# Mutating a nanobody against a Ralstonia OmpA/MotB family protein

The target, an OmpA/MotB family protein from Ralstonia (possibly a single domain): MEARAALRSMTVSGGFASGRADLMPMLARQLDRLATVLADTRGKVIVLGHTDDAPGPRDRMESNLALSTLRATAVARHLQERRIASDRLSIIGRGAKDPVGDNRTAAGRALNRRVEIVLENEPM

The starting nanobody (VHH): QVQLQESGGGLVQAGGSLRLSCAASGRISSIDVMGWFRQAPGTEREFVAAIFWKNGDTYYADSVKGRFTISIDKAKNTVYLQMNSLKPEDTAVYYCAAFKYSSGHKFPDYWGQGTQVTVSS

Predicted structure:
Amino acid sequence: MEARAALRSMTVSGGFASGRADLMPMLARQLDRLATVLADTRGKVIVLGHTDDAPGPRDRMESNLALSTLRATAVARHLQERRIASDRLSIIGRGAKDPVGDNRTAAGRALNRRVEIVLENEPM
Amino acid sequence: QVQLQESGGGLVQAGGSLRLSCAASGRISSIDVMGWFRQAPGTEREFVAAIFWKNGDTYYADSVKGRFTISIDKAKNTVYLQMNSLKPEDTAVYYCAAFKYSSGHKFPDYWGQGTQVTVSS
């Protein structure tokens, strides 16, 4: 991580099926634990959503932007329901722009279906 | 099918304000989230703000937090974006979007045609 204010990031893969934004139970439990940790911090919580680039219709970029935004929003909503203040939460939908796995393989696409959560620590 | 119609764009001086509107029609009862995205020339479309239809919870991109406010009028099926303290970097075409939770790769999302916002220095 490059900036001291942006202390930690976490990636959550496997919590989303292809084309879906609803949280699987395992992801929800991980977010519950994360919310406990976040409650003892201050600073921005930036939630970045991602998709794979699975083959499909011509307007894929807009669809991937929408899906990644919904994934990030679902995660942010879950954290807010666990009492993380809404003014800490910001959303970034990245679509398929930042792959971490090889989109030509099913395993790589599964890695790309993810959310990243960046905590920018501030002194209390 | 859901149809979205944006309005309210225009030319404004830096530091000024605009309010965008997005009227939704059609099968809107299944929509979970509505929001605004924007695209400046030569860039990719980016998220601006979202609101959950049912409970009114809102979320923002960091670049607009504190300056922009998304809101909803359920009686008019209309979503608004109040944009204050506008900056030249806010210049873009603004798109309304509506989403619902679904299964599979054929996730339905709906987009308006866009409205131009130009912020002059």

All structures and binding outcomes here were computational predictions, and none was measured. Numbering is sequential along each chain rather than by an antibody scheme.

The site centred on a helical face of the target. The binder's V33, F99 and F107 gathered around target L70, while its CDR2 residues F52 and Y59 lay against target T73 and R77. The framework also took part: binder F37 and F47 covered target T69, and binder E44, R45 and D62 formed salt bridges with target K97, E62 and K44, respectively.

Each mutant was made from the best design so far, the incumbent, and compared with it.

## P108K

P108K in CDR3 was predicted to boost binding, and the mutant became the incumbent. The proline had made no stable contact, and the lysine only grazed target P57. The gains appeared nearby: binder Y101 reached target L70, and binder F107 picked up packing against target A66 and a backbone-to-backbone hydrogen bond with G19. Proline restricts the backbone, so removing it may have let the loop settle better.

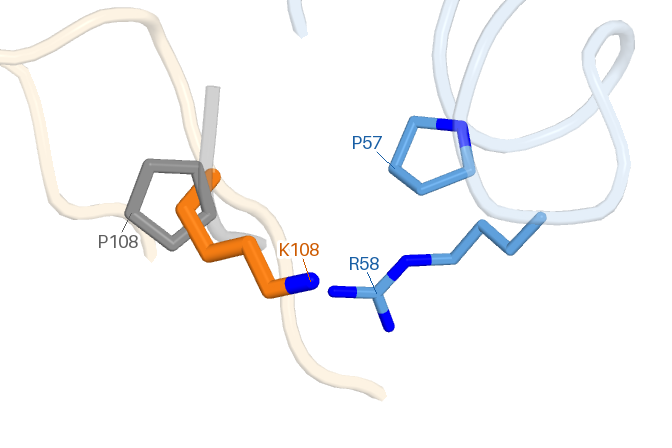
P108K near target P57 and R58, with the old side chain gray, the new one orange and target residues blue. The close-ups each come from a single predicted structure, whose polar contacts are dashed; the text goes by what most predictions agree on, which may be fewer bonds.

## G104W

Predicted binding was essentially unchanged by G104W, which was not kept. This CDR3 glycine had only brushed target R20, and tryptophan did no more despite its size. Elsewhere, binder K65 lost a hydrogen bond to target S90.

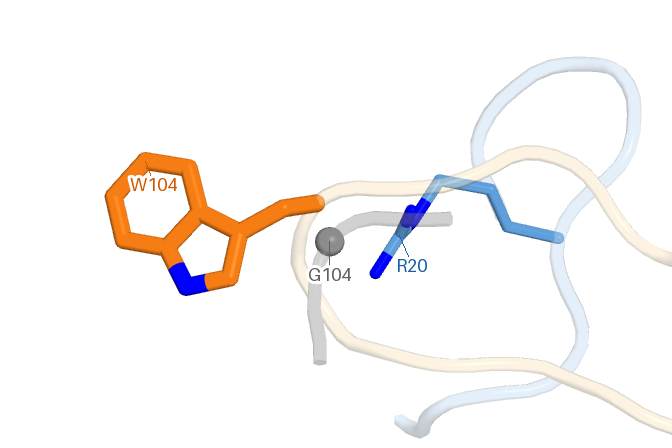
G104W beside target R20.

## D57W and Y59Q

Together, D57W and Y59Q were predicted to diminish binding sharply, so the incumbent stayed. In CDR2, D57 had formed a salt bridge with target R77, while Y59 had rested on target T73, A76 and R77 and hydrogen-bonded to Q80.

The tryptophan took over those tyrosine contacts, and the glutamine instead met target I91 and the backbone of L89. The salt bridge disappeared, as did the backbone hydrogen bond between binder Y60 and target I91 and the bond from binder K65 to target S90. The rearrangement may have disturbed the pairing with the target's strand, though neither mutation was tested alone.

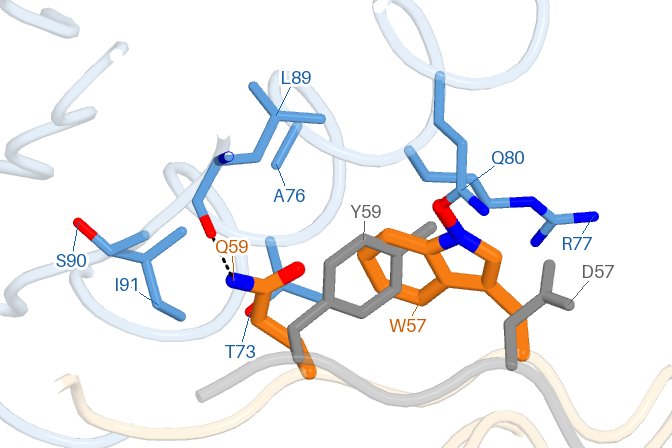
D57W and Y59Q among target T73, A76, R77, Q80 and L89 to I91.

## F99N and D109E

F99N with D109E left predicted binding about level, and neither was retained. In CDR3, F99 had touched target A66 and L70, whereas asparagine reached only L70. Glutamate preserved D109's hydrogen bond to target S63 and its packing on S63 and A66, but not its salt bridge and backbone hydrogen bond to R58. Binder R45 also lost its bridge to target E62, so these charge pairs appeared dispensable in this combination.

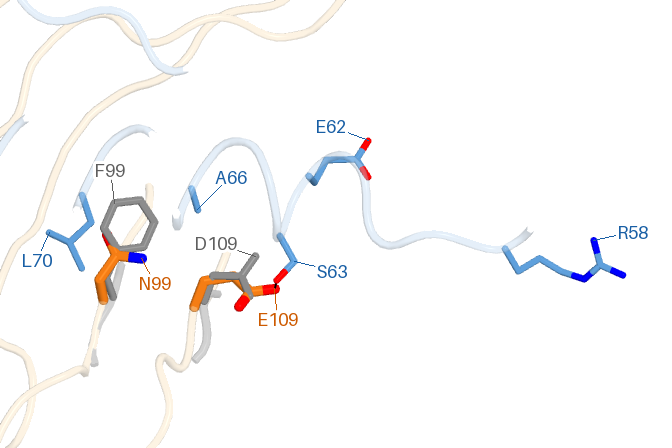
F99N and D109E with target R58, E62, S63, A66 and L70.

## N55E and F99Y

Predicted binding barely moved with N55E and F99Y, and the incumbent stood. Glutamate turned a marginal CDR2 contact with target R77 into packing and a salt bridge, while tyrosine at 99 kept target A66 but lost L70. The effects may have cancelled, or both may have been small, since a surface salt bridge often barely repays the cost of shedding water.

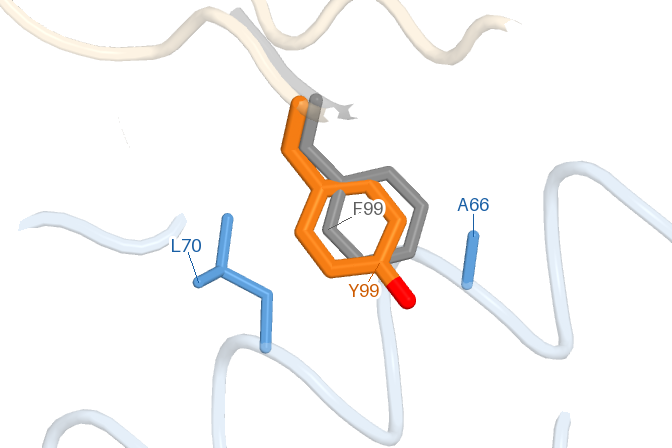
F99Y next to target A66 and L70.

## G104E and D109Y

With G104E and D109Y, predicted binding was greatly reduced, and the mutant was dropped. Glutamate at 104 lost the glycine's faint contact with target R20. Tyrosine at 109 still lay against target S63 and A66, but gave up the S63 hydrogen bond and the links to R58. The mutant carrying D109E had tolerated losing R58, which left the S63 bond, the ring's bulk or the new charge at 104 as likelier causes.

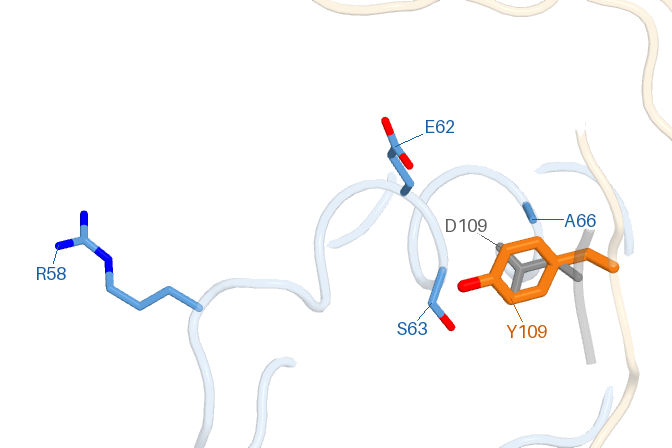
D109Y with target R58, E62, S63 and A66.

## F107I and D109Q

F107I plus D109Q made no clear difference to predicted binding and was not carried forward. Isoleucine reproduced the phenylalanine's packing on target A66, L67 and L70 and its backbone bond with G19, suggesting that a ring was unnecessary. Glutamine lost target R58 and A66 but still hydrogen-bonded to S63. Binder S103 and G104 gained hydrogen bonds to target D22 and binder K106 met G19, while binder K65 lost its bond to S90.

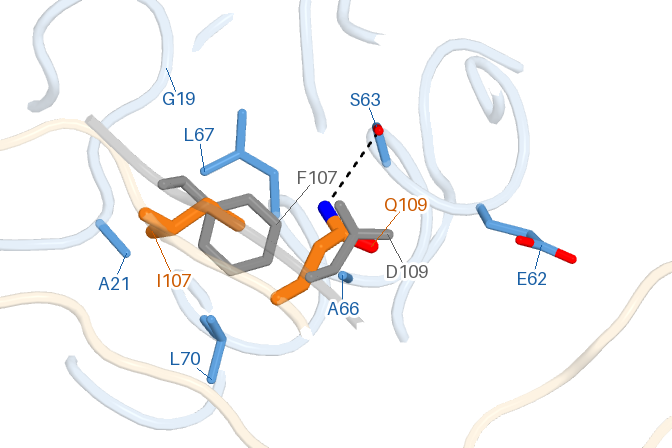
F107I and D109Q near target G19, S63, A66, L67 and L70.

## F52Y and H105G

Combining F52Y and H105G improved predicted binding, and both entered the incumbent. The CDR2 tyrosine sat against target T73 and R77 just as phenylalanine had. In CDR3, H105's backbone hydrogen bond to target R20 gave way to a glancing contact. These contacts did not explain the gain, and neither mutation could be credited separately.

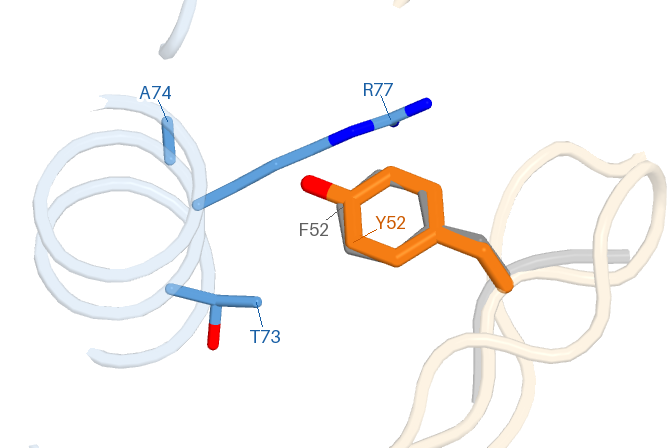
F52Y against target T73, A74 and R77.

## F99L

On its own, F99L left predicted binding much the same, so F99 remained. Leucine held on to target L70 but no longer reached A66. As the asparagine-containing mutant had hinted, position 99 did not seem to need a full ring spanning both.

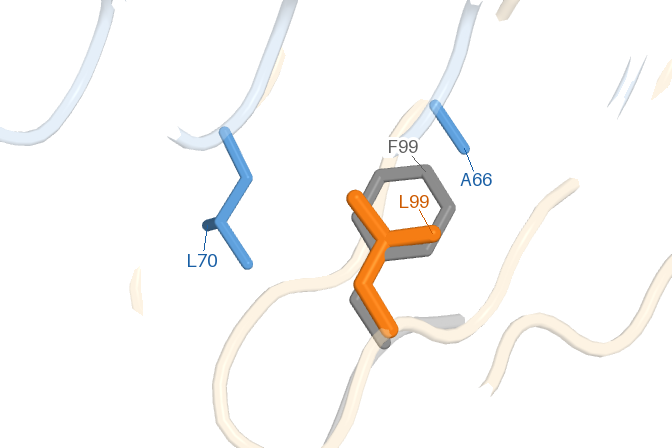
F99L beside target A66 and L70.

## Y59N and F99W

The Y59N and F99W mutant showed a large reduction in predicted binding and was discarded. Asparagine touched target T73 and I91 but lost the tyrosine's contacts with A76, R77 and Q80. Tryptophan at 99 retained target A66 and L70. New hydrogen bonds from binder Y52 to target T73 and from binder G105 to target R20 did not compensate. The contacts pointed toward the missing ring at 59, although crowding by tryptophan could not be excluded.

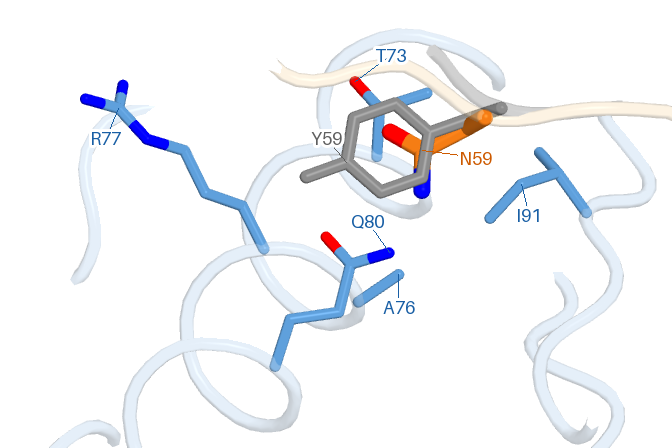
Y59N with target T73, A76, R77, Q80 and I91.

## G104N

G104N was predicted to be roughly neutral for binding, and the glycine stayed. Asparagine likewise only skimmed target R20. Binder Y101 came away from target L70 with no evident penalty.

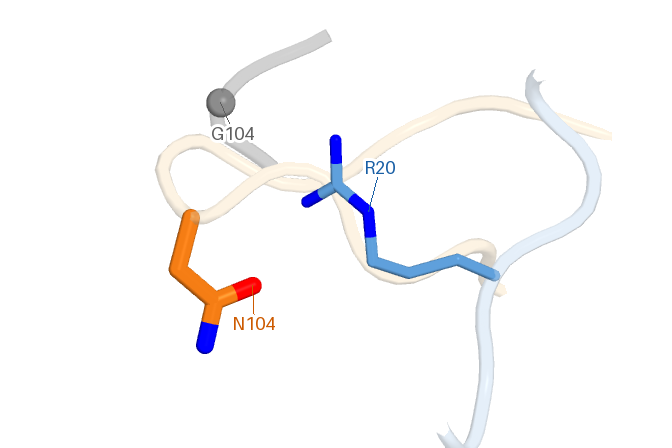
G104N near target R20.

## Y59L and F99T

Y59L paired with F99T was predicted to diminish binding severely, and the incumbent held. The original rings had covered target T73, A76 and R77 from position 59, and A66 and L70 from position 99. The mutant could not be placed reliably on the target, so it offered no new contacts to interpret. Shrinking both side chains may have removed too much packing along the helix.

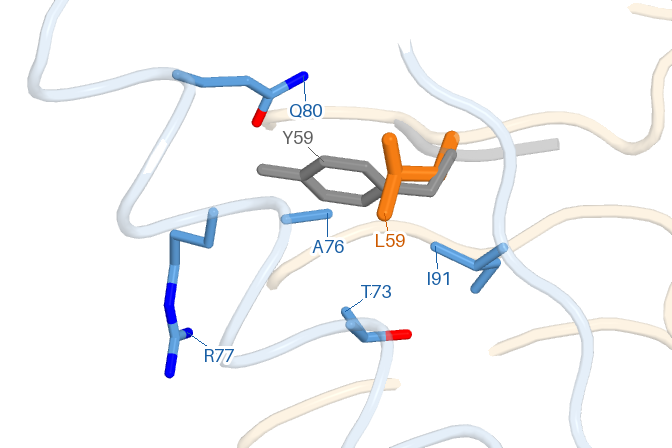
Y59L shown with target T73, A76, R77, Q80 and I91.

## N55Q and G104Q

After N55Q and G104Q, predicted binding was effectively unchanged, and both were set aside. The longer side chain at 55 lay against target R77, while glutamine at 104 stayed at the fringe of target R20. As in the mutant with N55E, closer contact with R77 brought no net benefit.

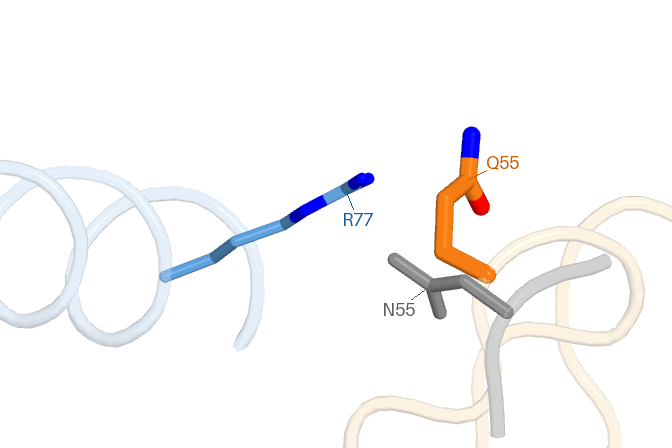
N55Q beside target R77.

## Y101K and F107L

Y101K with F107L was predicted to boost binding, making this mutant the incumbent. Lysine gave up the tyrosine's packing on target A21 and L70 and only just reached D22. Leucine kept target A66, L67 and L70 and restored the backbone bond with G19, which the preceding incumbent had lacked. Binder K106 also settled against G19.

Leucine may have seated the loop better, and lysine may have suited the nearby acidic D22, though no salt bridge appeared. Their contributions could not be separated here.

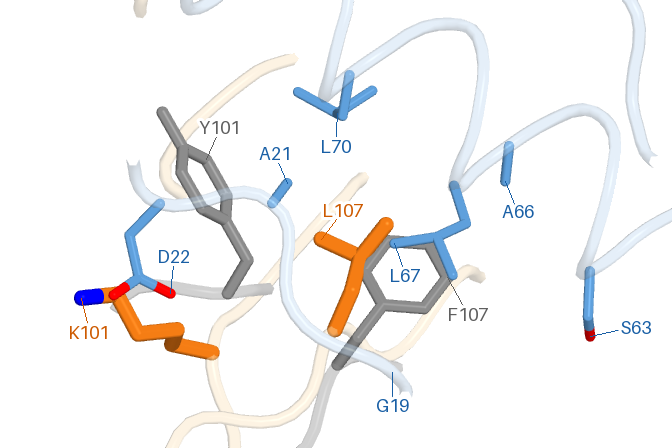
Y101K and F107L among target G19, A21, D22, A66, L67 and L70.

## Y59F and G104L

Predicted binding held steady with Y59F and G104L, which were not adopted. Phenylalanine lost the hydrogen bond to target Q80 but still covered T73, A76, R77 and Q80, and binder D57 gained a salt bridge with R77. Leucine at 104 kept the backbone hydrogen bond that glycine now made to target R20. This suggested that the ring at 59 mattered more than its hydroxyl.

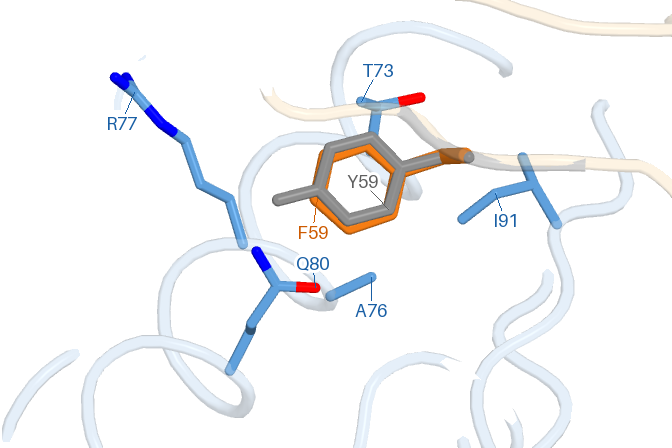
Y59F against target T73, A76, R77, Q80 and I91.

## Y59F and L107F

Y59F alongside the reversion L107F gave about the same predicted binding, leaving the incumbent in place. F59 preserved the helix packing and added target I91, again without the Q80 hydrogen bond and with binder D57 bridging to R77. F107 kept target G19 and L70 but traded A66 and L67 for A21. Leucine therefore did not appear essential at 107, a reason not to credit it alone for the earlier gain.

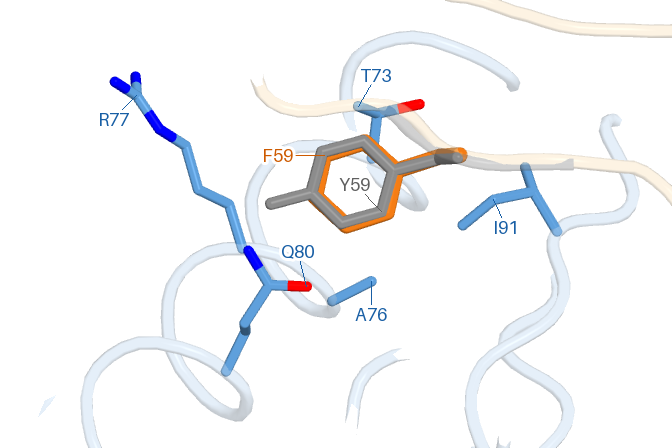
Y59F with target T73, A76, R77, Q80 and I91.

## F99D and D109T

F99D and D109T strongly reduced predicted binding and were rejected. F99 had covered target A66 and L70, and D109 had hydrogen-bonded to target S63, but no trustworthy bound arrangement emerged for the mutant. Burying a charge against nonpolar residues was a plausible cause, given that neutral asparagine had been tolerated at 99. Threonine might also have been unable to reach S63.

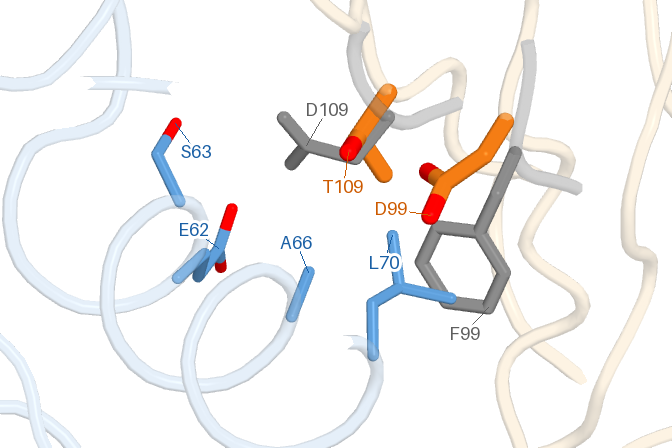
F99D and D109T shown with target E62, S63, A66 and L70.

## The design with F52Y, Y101K, H105G, F107L and P108K

The best design overall carried these five mutations, and its predicted binding was greatly improved over the start, with a confidently modelled interface.

Its sequence: QVQLQESGGGLVQAGGSLRLSCAASGRISSIDVMGWFRQAPGTEREFVAAIYWKNGDTYYADSVKGRFTISIDKAKNTVYLQMNSLKPEDTAVYYCAAFKKSSGGKLKDYWGQGTQVTVSS

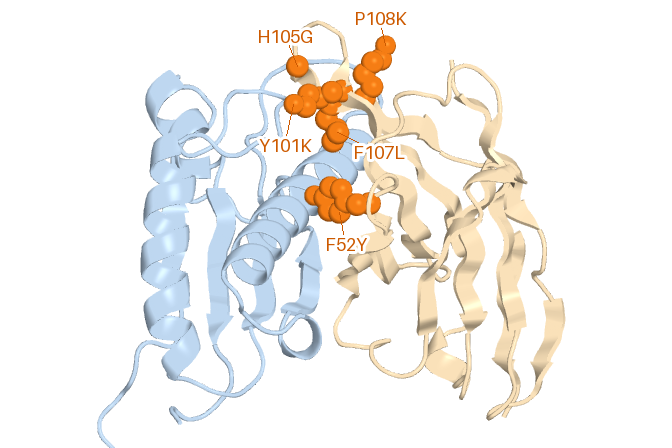
The final complex, with the target pale blue, the binder pale orange and the mutated side chains as orange spheres.

## What the predictions favored

The predictions favored an aromatic ring at binder position 59, over target T73, A76, R77 and Q80. Tyrosine and phenylalanine both served, whereas mutants with glutamine, asparagine or leucine fared far worse, although each carried a second mutation. Binder Y52 covered the same stretch of helix.

Around target A66 and L70, binder 107 accepted the hydrophobic leucine, isoleucine or phenylalanine, with its backbone paired to target G19. Position 99 accepted several neutral side chains, and 109 accepted aspartate, glutamate or glutamine, all hydrogen-bonding to target S63. The favored CDR3 also had lysine in place of proline at 108, plus K101 and G105, none of which made much direct contact.

The framework contacts were never mutated but persisted in the final model: packing by binder F37, F47 and W111, salt bridges from E44, R45 and D62, and Y60's backbone pairing with target I91.

Besides losing the ring at 59, the predictions argued against the pairs F99D with D109T and G104E with D109Y. They also offered no reward for larger side chains at 55 or 104, even when those added a contact.